Engineer: The target is the ferrous iron transporter FeoA-like domain-containing protein from Gammaproteobacteria.

Target sequence: MIKHNTSTKAFPLVMASKGEWVEIVGVTGGQVWENELVELGLIDGKKIQICHNYRASGMVVIHKGTRVALGKMLVHKVMVVPVLN

Starting antibody Fv, numbered sequentially along each chain: VH: DVQLQESGPSLVKPSQTLSLTCSVTGDSSIVVNLSWIRKFPGNRLEYMGYVFDDNNTYYNPSLKSRISITRDTSKNQYYLDLNSVTTEDTATYYCANLFRGYWGQGTLVTVSA VL: DIVLTQSPATLSVTPGNSVSLSCRASQSVYSQLHWYQQKSHESPRLLIKYISIRDSGIPSRFRGRGRGTRFRLSINSVETEDFGMYFCQQRYTDNATFGGGTKLEIK

The predicted pose of the binder on its target:
């Protein structure tokens, strides 16, 4: 029984698939990446849904019903966990 | 839910190294970075530094080369080492995940001969 | 480094009255200004994040406002459990400095 005594590893947002729901749990690589999340309005910790994953060209997510474009550098630094819709 | 808990000695002699551990339990996957903060007598808070899960670190210049913050991913633990302590390092030490607002209970470390 | 100056250092208030605490930053911290409460023998408790967003479980009597370099925390109708220390923190820079604090005490 793994679920009750272990945690799901957070992973970079770029690895999330179209349609997947995730929660932002933090950043890596420096405080500058959290500051970028703040500028994009992704600061409330609420779940987001992957709309498009362009991989090397970045990503589009849906946050509170609004599409938000994320640059290619940011999506490697944002750490997420899967969540239920 | 996530719990953070500091552990280590409560009394350290001057010139020694203060070494503390922060253990993360519960849903530890949501803690991807860890900061150390200390509170001096007189209620002054000092930010000491952080480590991210990619091992990127930052140290407060006021602590210069005395500080090291590290982690062991397999144990869900983070470590603070503060070298060459003096009585001015007497404080309550906290580990915290500032993005989510999780703080340990704090541990008082007294530096005394 | 960014210096946060909190005023007043001590604020005496009768429960039921309202107060406003000030935090001034030495340079713009944009939206990266956060407020903590710390009671005796407890860890800091996050109250307000990103200027004005209450953390989960924080009563609505706590409200944050401000922009740039000037920020305030308001507590409407102070309750006896509200007495203690209040700190602002900025996280715009890697050195996530704290203000010197305001002690809220019973009048």
């Amino acid at each position: 029984m793994i679920k009750h005594n272990t945690s799901t590893k957070a992973f970079p947002l770029v690895m999330a698939s179209k349609g997947e729901w995730v929660e932002i749990v933090g950043v890596t690589g420096g405080q500058v990446w959290e500051n970028e999340l703040v500028e994009l309005g992704l600061i409330d910790g609420k779940k987001i849904q992957i709309c498009h994953n362009y991989r090397a060209s970045g990503m589009v997510v849906i946050h509170k019903g609004t599409r938000v474009a994320l640059g290619k550098m940011l999506v490697h630094k944002v750490m997420v966990v899967p969540v239920l819709n | 839910d996530v719990q953070l808990q500091e552990s280590g000695p409560s009394l350290v002699k001057p010139s020694q190294t203060l070494s503390l551990t922060c253990s993360v339990t519960g849903d530890s996957s949501i803690v991807v970075n860890l900061s150390w903060i200390r509170k001096f007598p007189g209620n002054r808070l000092e930010y000491m530094g952080y480590v991210f899960d990619d091992n990127n670190t930052y140290y407060n210049p006021s602590l210069k080369s005395r500080i090291s913050i590290t982690r062991d991913t397999s144990k869900n633990q983070y470590y603070l080492d503060l070298n060459s302590v003096t009585t001015e390092d007497t404080a309550t030490y906290y580990c915290a995940n500032l993005f989510r607002g999780y703080w340990g209970q704090g541990t008082l470390v007294t530096v005394s001969a | 480094d960014i210096v946060l100056t909190q005023s007043p250092a001590t604020l005496s208030v009768t429960p039921g009255n309202s107060v406003s605490l000030s935090c001034r930053a030495s340079q713009s911290v944009y939206s990266q200004l956060h407020w903590y409460q710390q009671k005796s023998h407890e860890s800091p408790r996050l109250l307000i994040k990103y200027i004005s967003i209450r953390d989960s479980g924080i009563p609505s009597r706590f409200r944050g406002r401000g922009r740039g370099t000037r920020f305030r925390l308001s507590i409407n109708s102070v309750e006896t459990e509200d007495f203690g220390m209040y700190f602002c923190q900025q996280r715009y820079t890697d050195n996530a400095t704290f203000g010197g604090g305001t002690k809220l005490e019973i009048k």

Analyst: All structures and binding outcomes here are computed predictions, not measurements.

Engineer: Is VH Ser29Asp an upgrade?

Analyst: No, more of a predicted sidegrade, so the starting design remains the baseline. In CDR-H1, the serine rests against target Thr8 and Lys9 and hydrogen-bonds to the Thr8 backbone. Aspartate keeps the packing but loses the bond, which suggests that this bond contributes little.

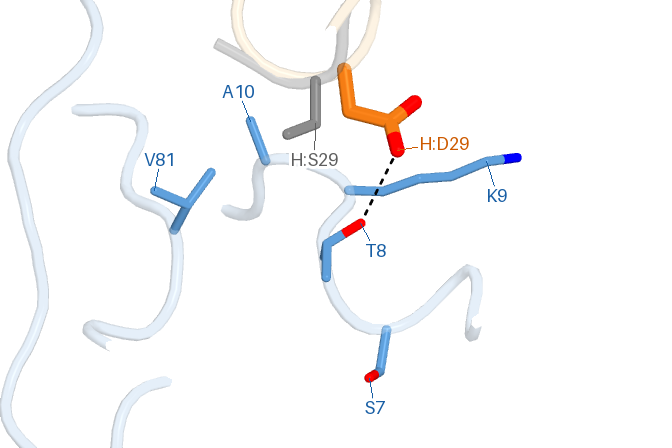
VH Ser29Asp beside target Thr8, Lys9 and Ala10, with the old side chain gray, the new one orange and target residues blue. These views use one predicted model apiece and draw its polar contacts as dashes; the text follows the consensus of the predictions, so the two can differ.

Engineer: Does VL Thr93Asp confer improved recognition of the target?

Analyst: No, predicted recognition is essentially unaffected, and the baseline stays. This CDR-L3 threonine only grazes target Gln31, and aspartate makes no lasting contact. Elsewhere, VH gains and losses seem to offset each other, with VH Ser29 switching its backbone hydrogen bond from target Thr8 to Ala10.

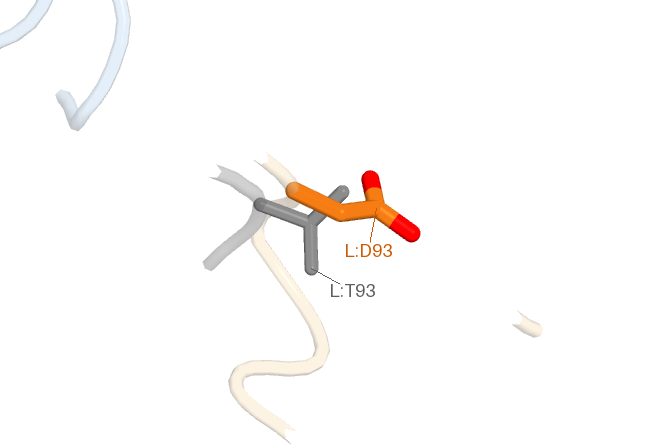
VL Thr93Asp, with no target residue close enough to be drawn.

Engineer: Is the mutant with VH Asn56Asp and VL Tyr92Trp predicted to bind more strongly?

Analyst: No, it is predicted to bind far more weakly, so neither mutation is kept. In CDR-H2, the aspartate still meets target Gly29 and adds a hydrogen bond to the Gly30 backbone. In CDR-L3, tryptophan preserves the tyrosine's contacts with target Asn35. However, VH Val32, Phe52 and Asp54 lose packing against target Val25, Gly30 and Thr28, respectively. That loosening may explain the drop, though this pair alone cannot assign the blame.

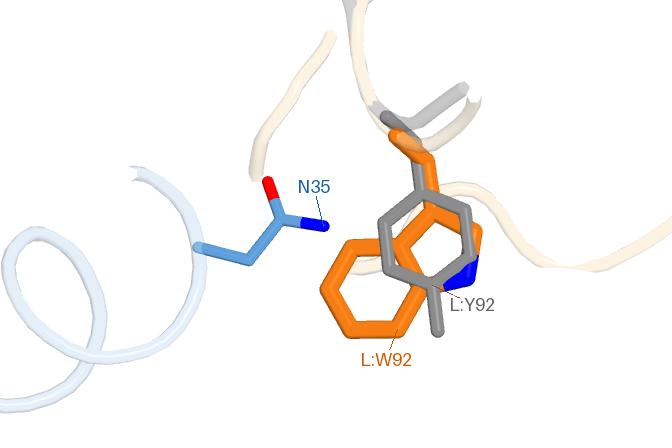
VL Tyr92Trp beside target Asn35.

Engineer: VH Phe52Asn would impair recognition of the target. True?

Analyst: Not true; predicted recognition improves, and this mutant becomes the baseline. The CDR-H2 phenylalanine lies against target Val27, Thr28 and Gly30, whereas asparagine packs only against Thr28. Meanwhile, VL Asp94 gains a hydrogen bond to the backbone of target Gln31. A smaller, polar side chain may suit this glycine-rich target loop, where backbone groups are accessible, and let the Fv settle better.

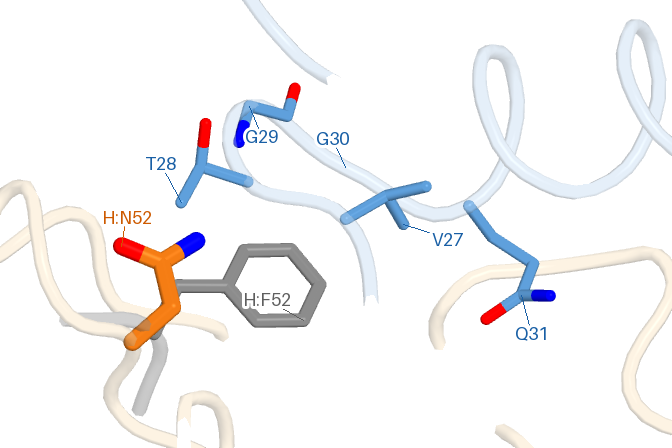
VH Phe52Asn beside the target stretch from Val27 to Gln31.

Engineer: Is VL Thr93Trp an upgrade?

Analyst: No, a large predicted downgrade, so threonine stays. Both side chains merely brush target Gln31. Elsewhere, VH Phe99 gains contact with target Val27 and Asp44, and VL Lys49 forms a salt bridge with that aspartate. The bulky ring may shift how the Fv sits, but the contacts do not explain the loss.

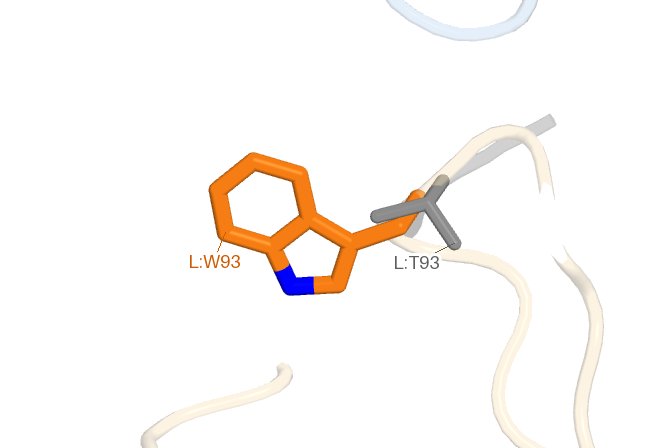
VL Thr93Trp, with no target residue near enough to appear.

Engineer: Does VH Asn52Phe together with VH Phe99Lys confer improved recognition?

Analyst: No, predicted recognition worsens sharply, and both are dropped. The restored VH Phe52 regains its earlier contacts. In CDR-H3, VH Phe99 covers target Ile24, Val25, Gly26 and Glu34. Lysine keeps Glu34 and forms a salt bridge with target Asp44, but leaves the three strand residues. An ion pair may be poor compensation for that packing, although undoing the helpful VH Asn52 probably costs something too.

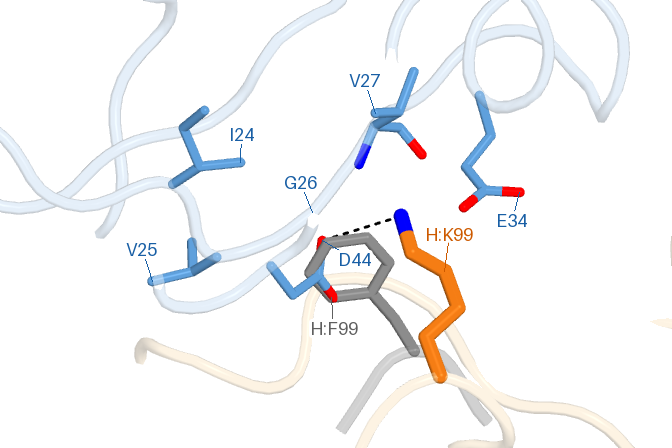
VH Phe99Lys with target Ile24 through Val27, Glu34 and Asp44.

Engineer: Is the VL Asp94Asn mutant predicted to bind more strongly?

Analyst: No, it is expected to bind more weakly, so aspartate stays. Both CDR-L3 residues hydrogen-bond to the backbone of target Gln31, so the contacts leave the difference unexplained. Because the two are nearly the same shape, a negative charge at that exact spot may matter.

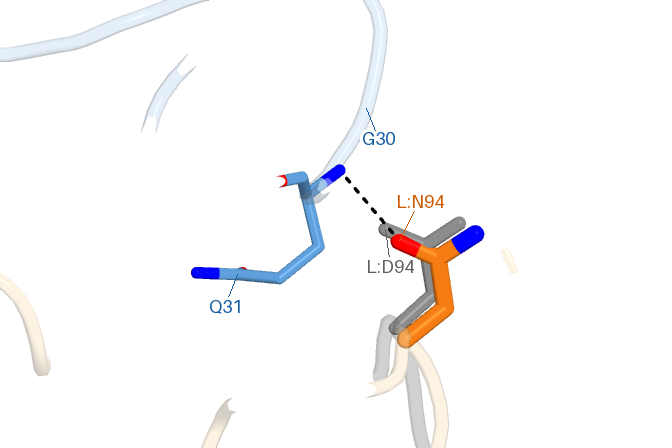
VL Asp94Asn beside target Gly30 and Gln31.

Engineer: VH Val32Ile with VH Phe99Leu would impair recognition. True?

Analyst: True, recognition is predicted to suffer, and the baseline holds. In CDR-H1, isoleucine keeps the valine's contacts with target Gly26 and Met79 and adds Val25. Leucine gives up all the phenylalanine's partners and meets only target Asp44. Losing the flat ring over the strand is a plausible cause, but the two mutations are not tested separately.

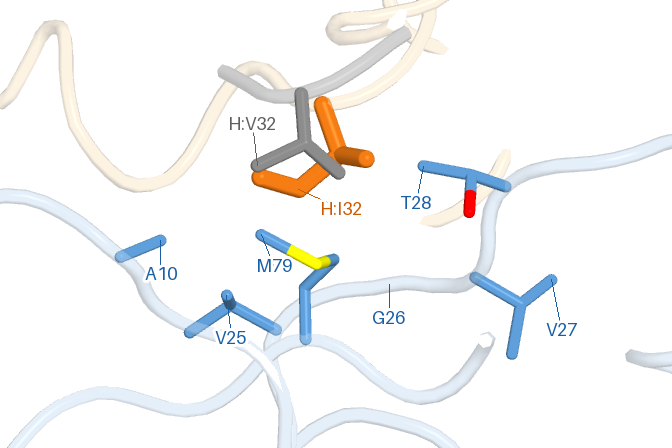
VH Val32Ile among target Val25 through Thr28 and Met79.

Engineer: Is VH Ile30Thr an upgrade?

Analyst: No, the prediction is a sidegrade, and it is not carried forward. Threonine, branched like isoleucine, preserves this CDR-H1 contact with target Val25. VH Val32 gains packing against target Thr28, while VH Asp54 loses its hydrogen bond to target Gly29 and VH Arg100 its salt bridge with target Glu23. Those two polar links therefore look dispensable here.

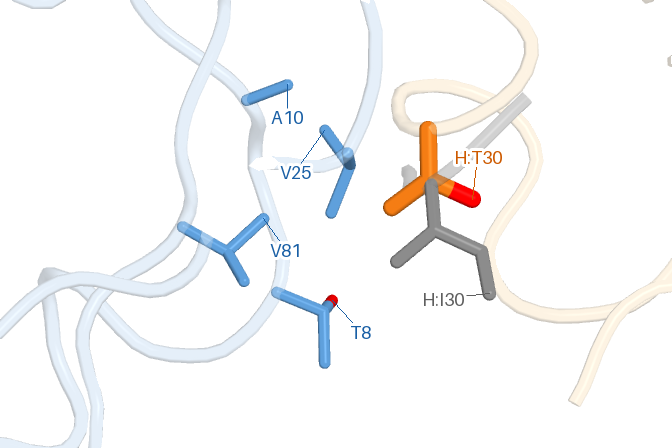
VH Ile30Thr near target Thr8, Ala10, Val25 and Val81.

Engineer: Does VH Val32Leu with VL Asp94Glu confer improved recognition?

Analyst: No, modelled recognition is far worse, and neither is kept. Leucine still meets target Gly26 and Met79, but glutamate loses the hydrogen bond to the target Gln31 backbone and only skims Gly30 and Gln31. VH Asn52, Asp54 and Phe99 also shed contacts. Both new side chains are one carbon longer, so either could disturb a close fit despite conserving the chemistry.

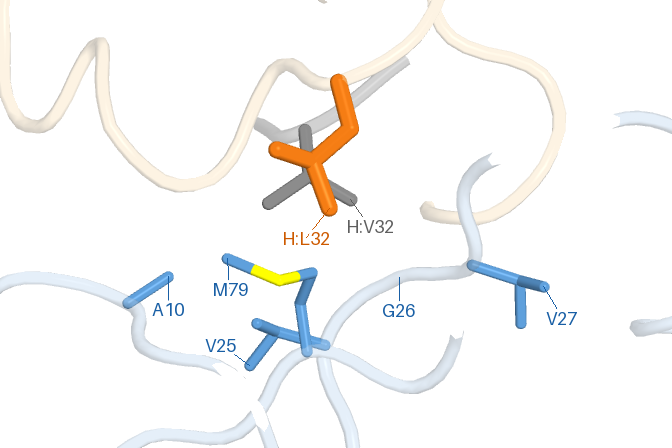
VH Val32Leu near target Val25, Gly26, Val27 and Met79.

Engineer: Is the mutant with VH Asn33Val and VL Ser31Leu predicted to bind more strongly?

Analyst: Yes, it is predicted to bind more strongly, and both mutations join VH Asn52 in the baseline. In CDR-L1, serine scarcely reaches target Val38, while leucine packs against that helix residue, a natural hydrophobic pairing. VH position 33, in CDR-H1, only grazes target Val27 either way. Nearby, target Thr28 gains packing from VH Val32 and hydrogen bonds from VH Asn52 and Asp53, though VH Asp54 loses its bond to target Gly29. The benefit could come from either mutation or both.

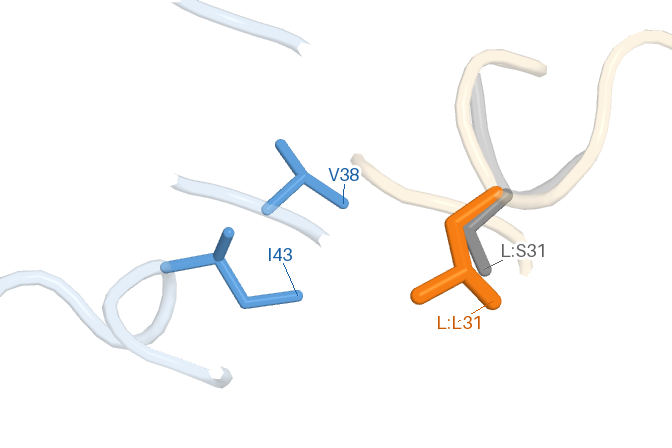
VL Ser31Leu beside target Val38 and Ile43.

Engineer: VH Val32Ala with VH Asp54Ile would impair recognition. True?

Analyst: True, predicted recognition is severely impaired, so both are discarded. The valine now sits against target Gly26, Val27, Thr28 and Met79, a patch alanine hardly reaches. The CDR-H2 aspartate packs against target Thr28 and hydrogen-bonds to it, whereas isoleucine, with no polar side-chain group, finds no stable contact. Stripping two partners from that threonine probably contributes, though their shares are unknown.

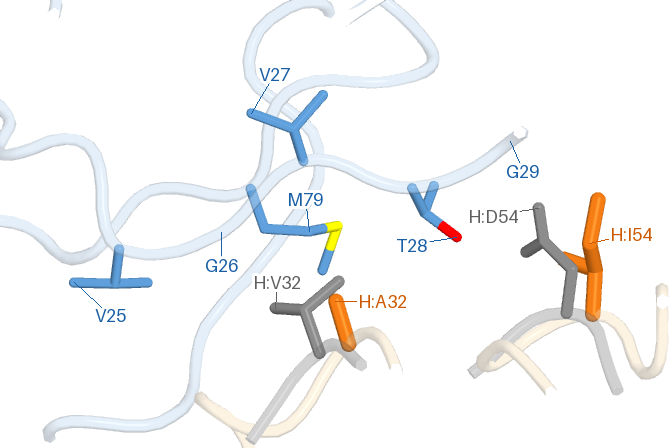
VH Val32Ala and VH Asp54Ile with target Val25 through Gly29 and Met79.

Engineer: Is VH Phe99Gly an upgrade?

Analyst: No, a predicted downgrade, and phenylalanine stays. With no side chain, glycine abandons target Ile24, Val25, Gly26 and Glu34, leaving only a faint touch on Asp44. VH Asn52 and Asp53 also lose their hydrogen bonds to target Thr28, and VL Ile53 parts from target Ile43. The ring seems both to supply packing and to steady neighbouring loops.

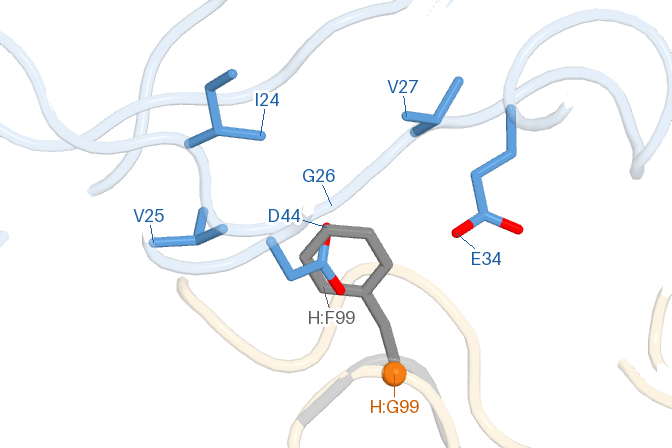
VH Phe99Gly with target Ile24 through Val27, Glu34 and Asp44.

Engineer: Does VL Arg91Thr confer improved recognition?

Analyst: No, computed recognition worsens greatly, so arginine is retained. This CDR-L3 residue makes a salt bridge with target Glu34 and uses its own backbone to hydrogen-bond to target Gln31. Short, neutral threonine loses both, and VL Gln32 also loses its hydrogen bond to target Glu34. The long, positive side chain probably anchors a polar network around that glutamate.

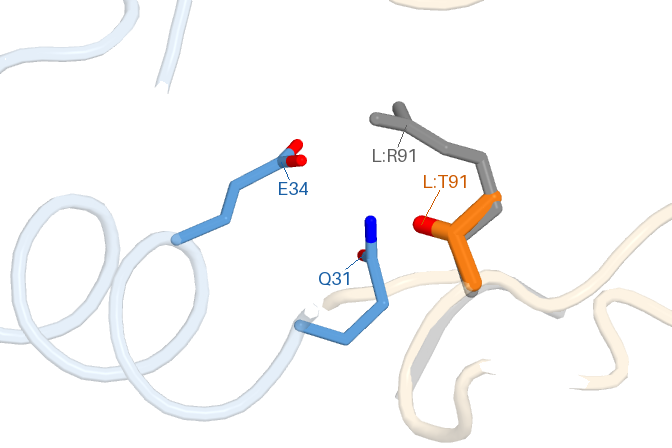
VL Arg91Thr beside target Gln31 and Glu34.

Engineer: Is the VH Phe99Ile mutant predicted to bind more strongly?

Analyst: No, its predicted binding is weaker, and the baseline stands. Isoleucine keeps target Gly26 and Glu34 but misses Ile24 and Val25, and VH Asp53 loses its bond to target Thr28. Hydrophobicity alone seems insufficient: like lysine, leucine and glycine, isoleucine fails to cover the strand as the aromatic ring does.

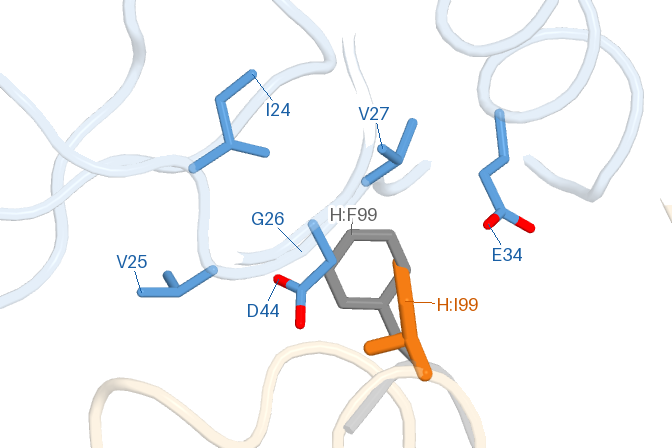
VH Phe99Ile with target Ile24 through Val27, Glu34 and Asp44.

Engineer: VH Ile30Thr with VL Tyr92Trp would impair recognition. True?

Analyst: Not true; predicted recognition stays steady, and the baseline is unchanged. Threonine still touches target Val25. Tryptophan keeps the packing and hydrogen bond with target Asn35, a bond made by the binder's backbone and so available to either residue. This tolerance hints that VH Asn56Asp drives the earlier loss alongside VL Tyr92Trp, although the baseline and companion mutation differ.

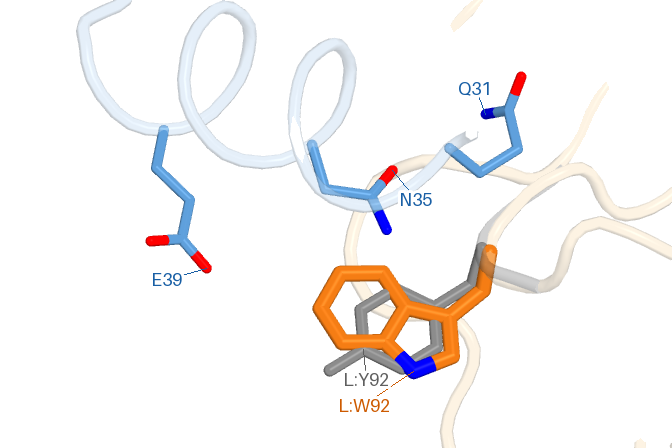
VL Tyr92Trp near target Gln31, Asn35 and Glu39.

Engineer: Which design is best overall?

Analyst: The one carrying VH Asn33Val, VH Phe52Asn and VL Ser31Leu. It is predicted to bind far better than the starting design, with a confidently modelled interface.

Final sequence: VH: DVQLQESGPSLVKPSQTLSLTCSVTGDSSIVVVLSWIRKFPGNRLEYMGYVNDDNNTYYNPSLKSRISITRDTSKNQYYLDLNSVTTEDTATYYCANLFRGYWGQGTLVTVSA VL: DIVLTQSPATLSVTPGNSVSLSCRASQSVYLQLHWYQQKSHESPRLLIKYISIRDSGIPSRFRGRGRGTRFRLSINSVETEDFGMYFCQQRYTDNATFGGGTKLEIK

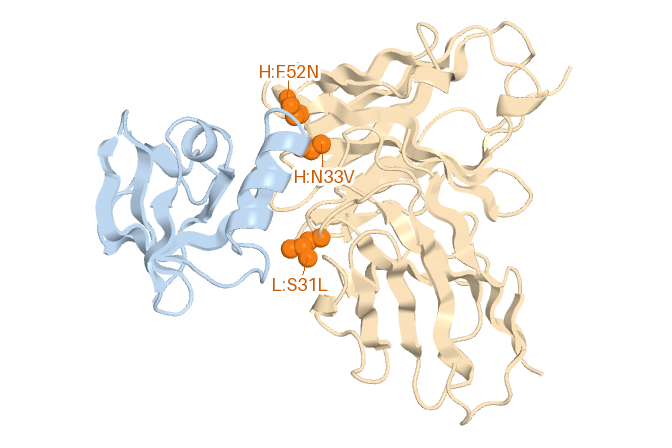
The whole final complex, with the target pale blue, the binder pale orange and the side chains that differ from the start as orange spheres.

Engineer: What does this target want from a binder?

Analyst: Along the target strand from Ile24 to Val27, the predictions favor an aromatic ring at VH Phe99, with compact, hydrophobic VH Val32 also reaching target Met79. Every replacement of that valine fares worse, though always in a pair. Around target Thr28, they favor small polar side chains: VH Asn52, Asp53 and Asp54.

On the target helix, they favor positive VL Arg91 against target Glu34, supported by hydrogen bonds from VL Gln32 and Tyr50, and short, acidic VL Asp94 at the target Gln31 backbone. VL Leu31, Tyr50 and Ile53 give hydrophobic cover to target Val38 and Ile43. There is some latitude at VH positions 29 and 30, and apparently for another aromatic at VL position 92.

The predictions argue against trading VH Phe99 for a nonaromatic residue, neutralizing VL Arg91 or Asp94, and placing a bulky ring at VH position 52 or VL position 93, even when it brings extra contacts.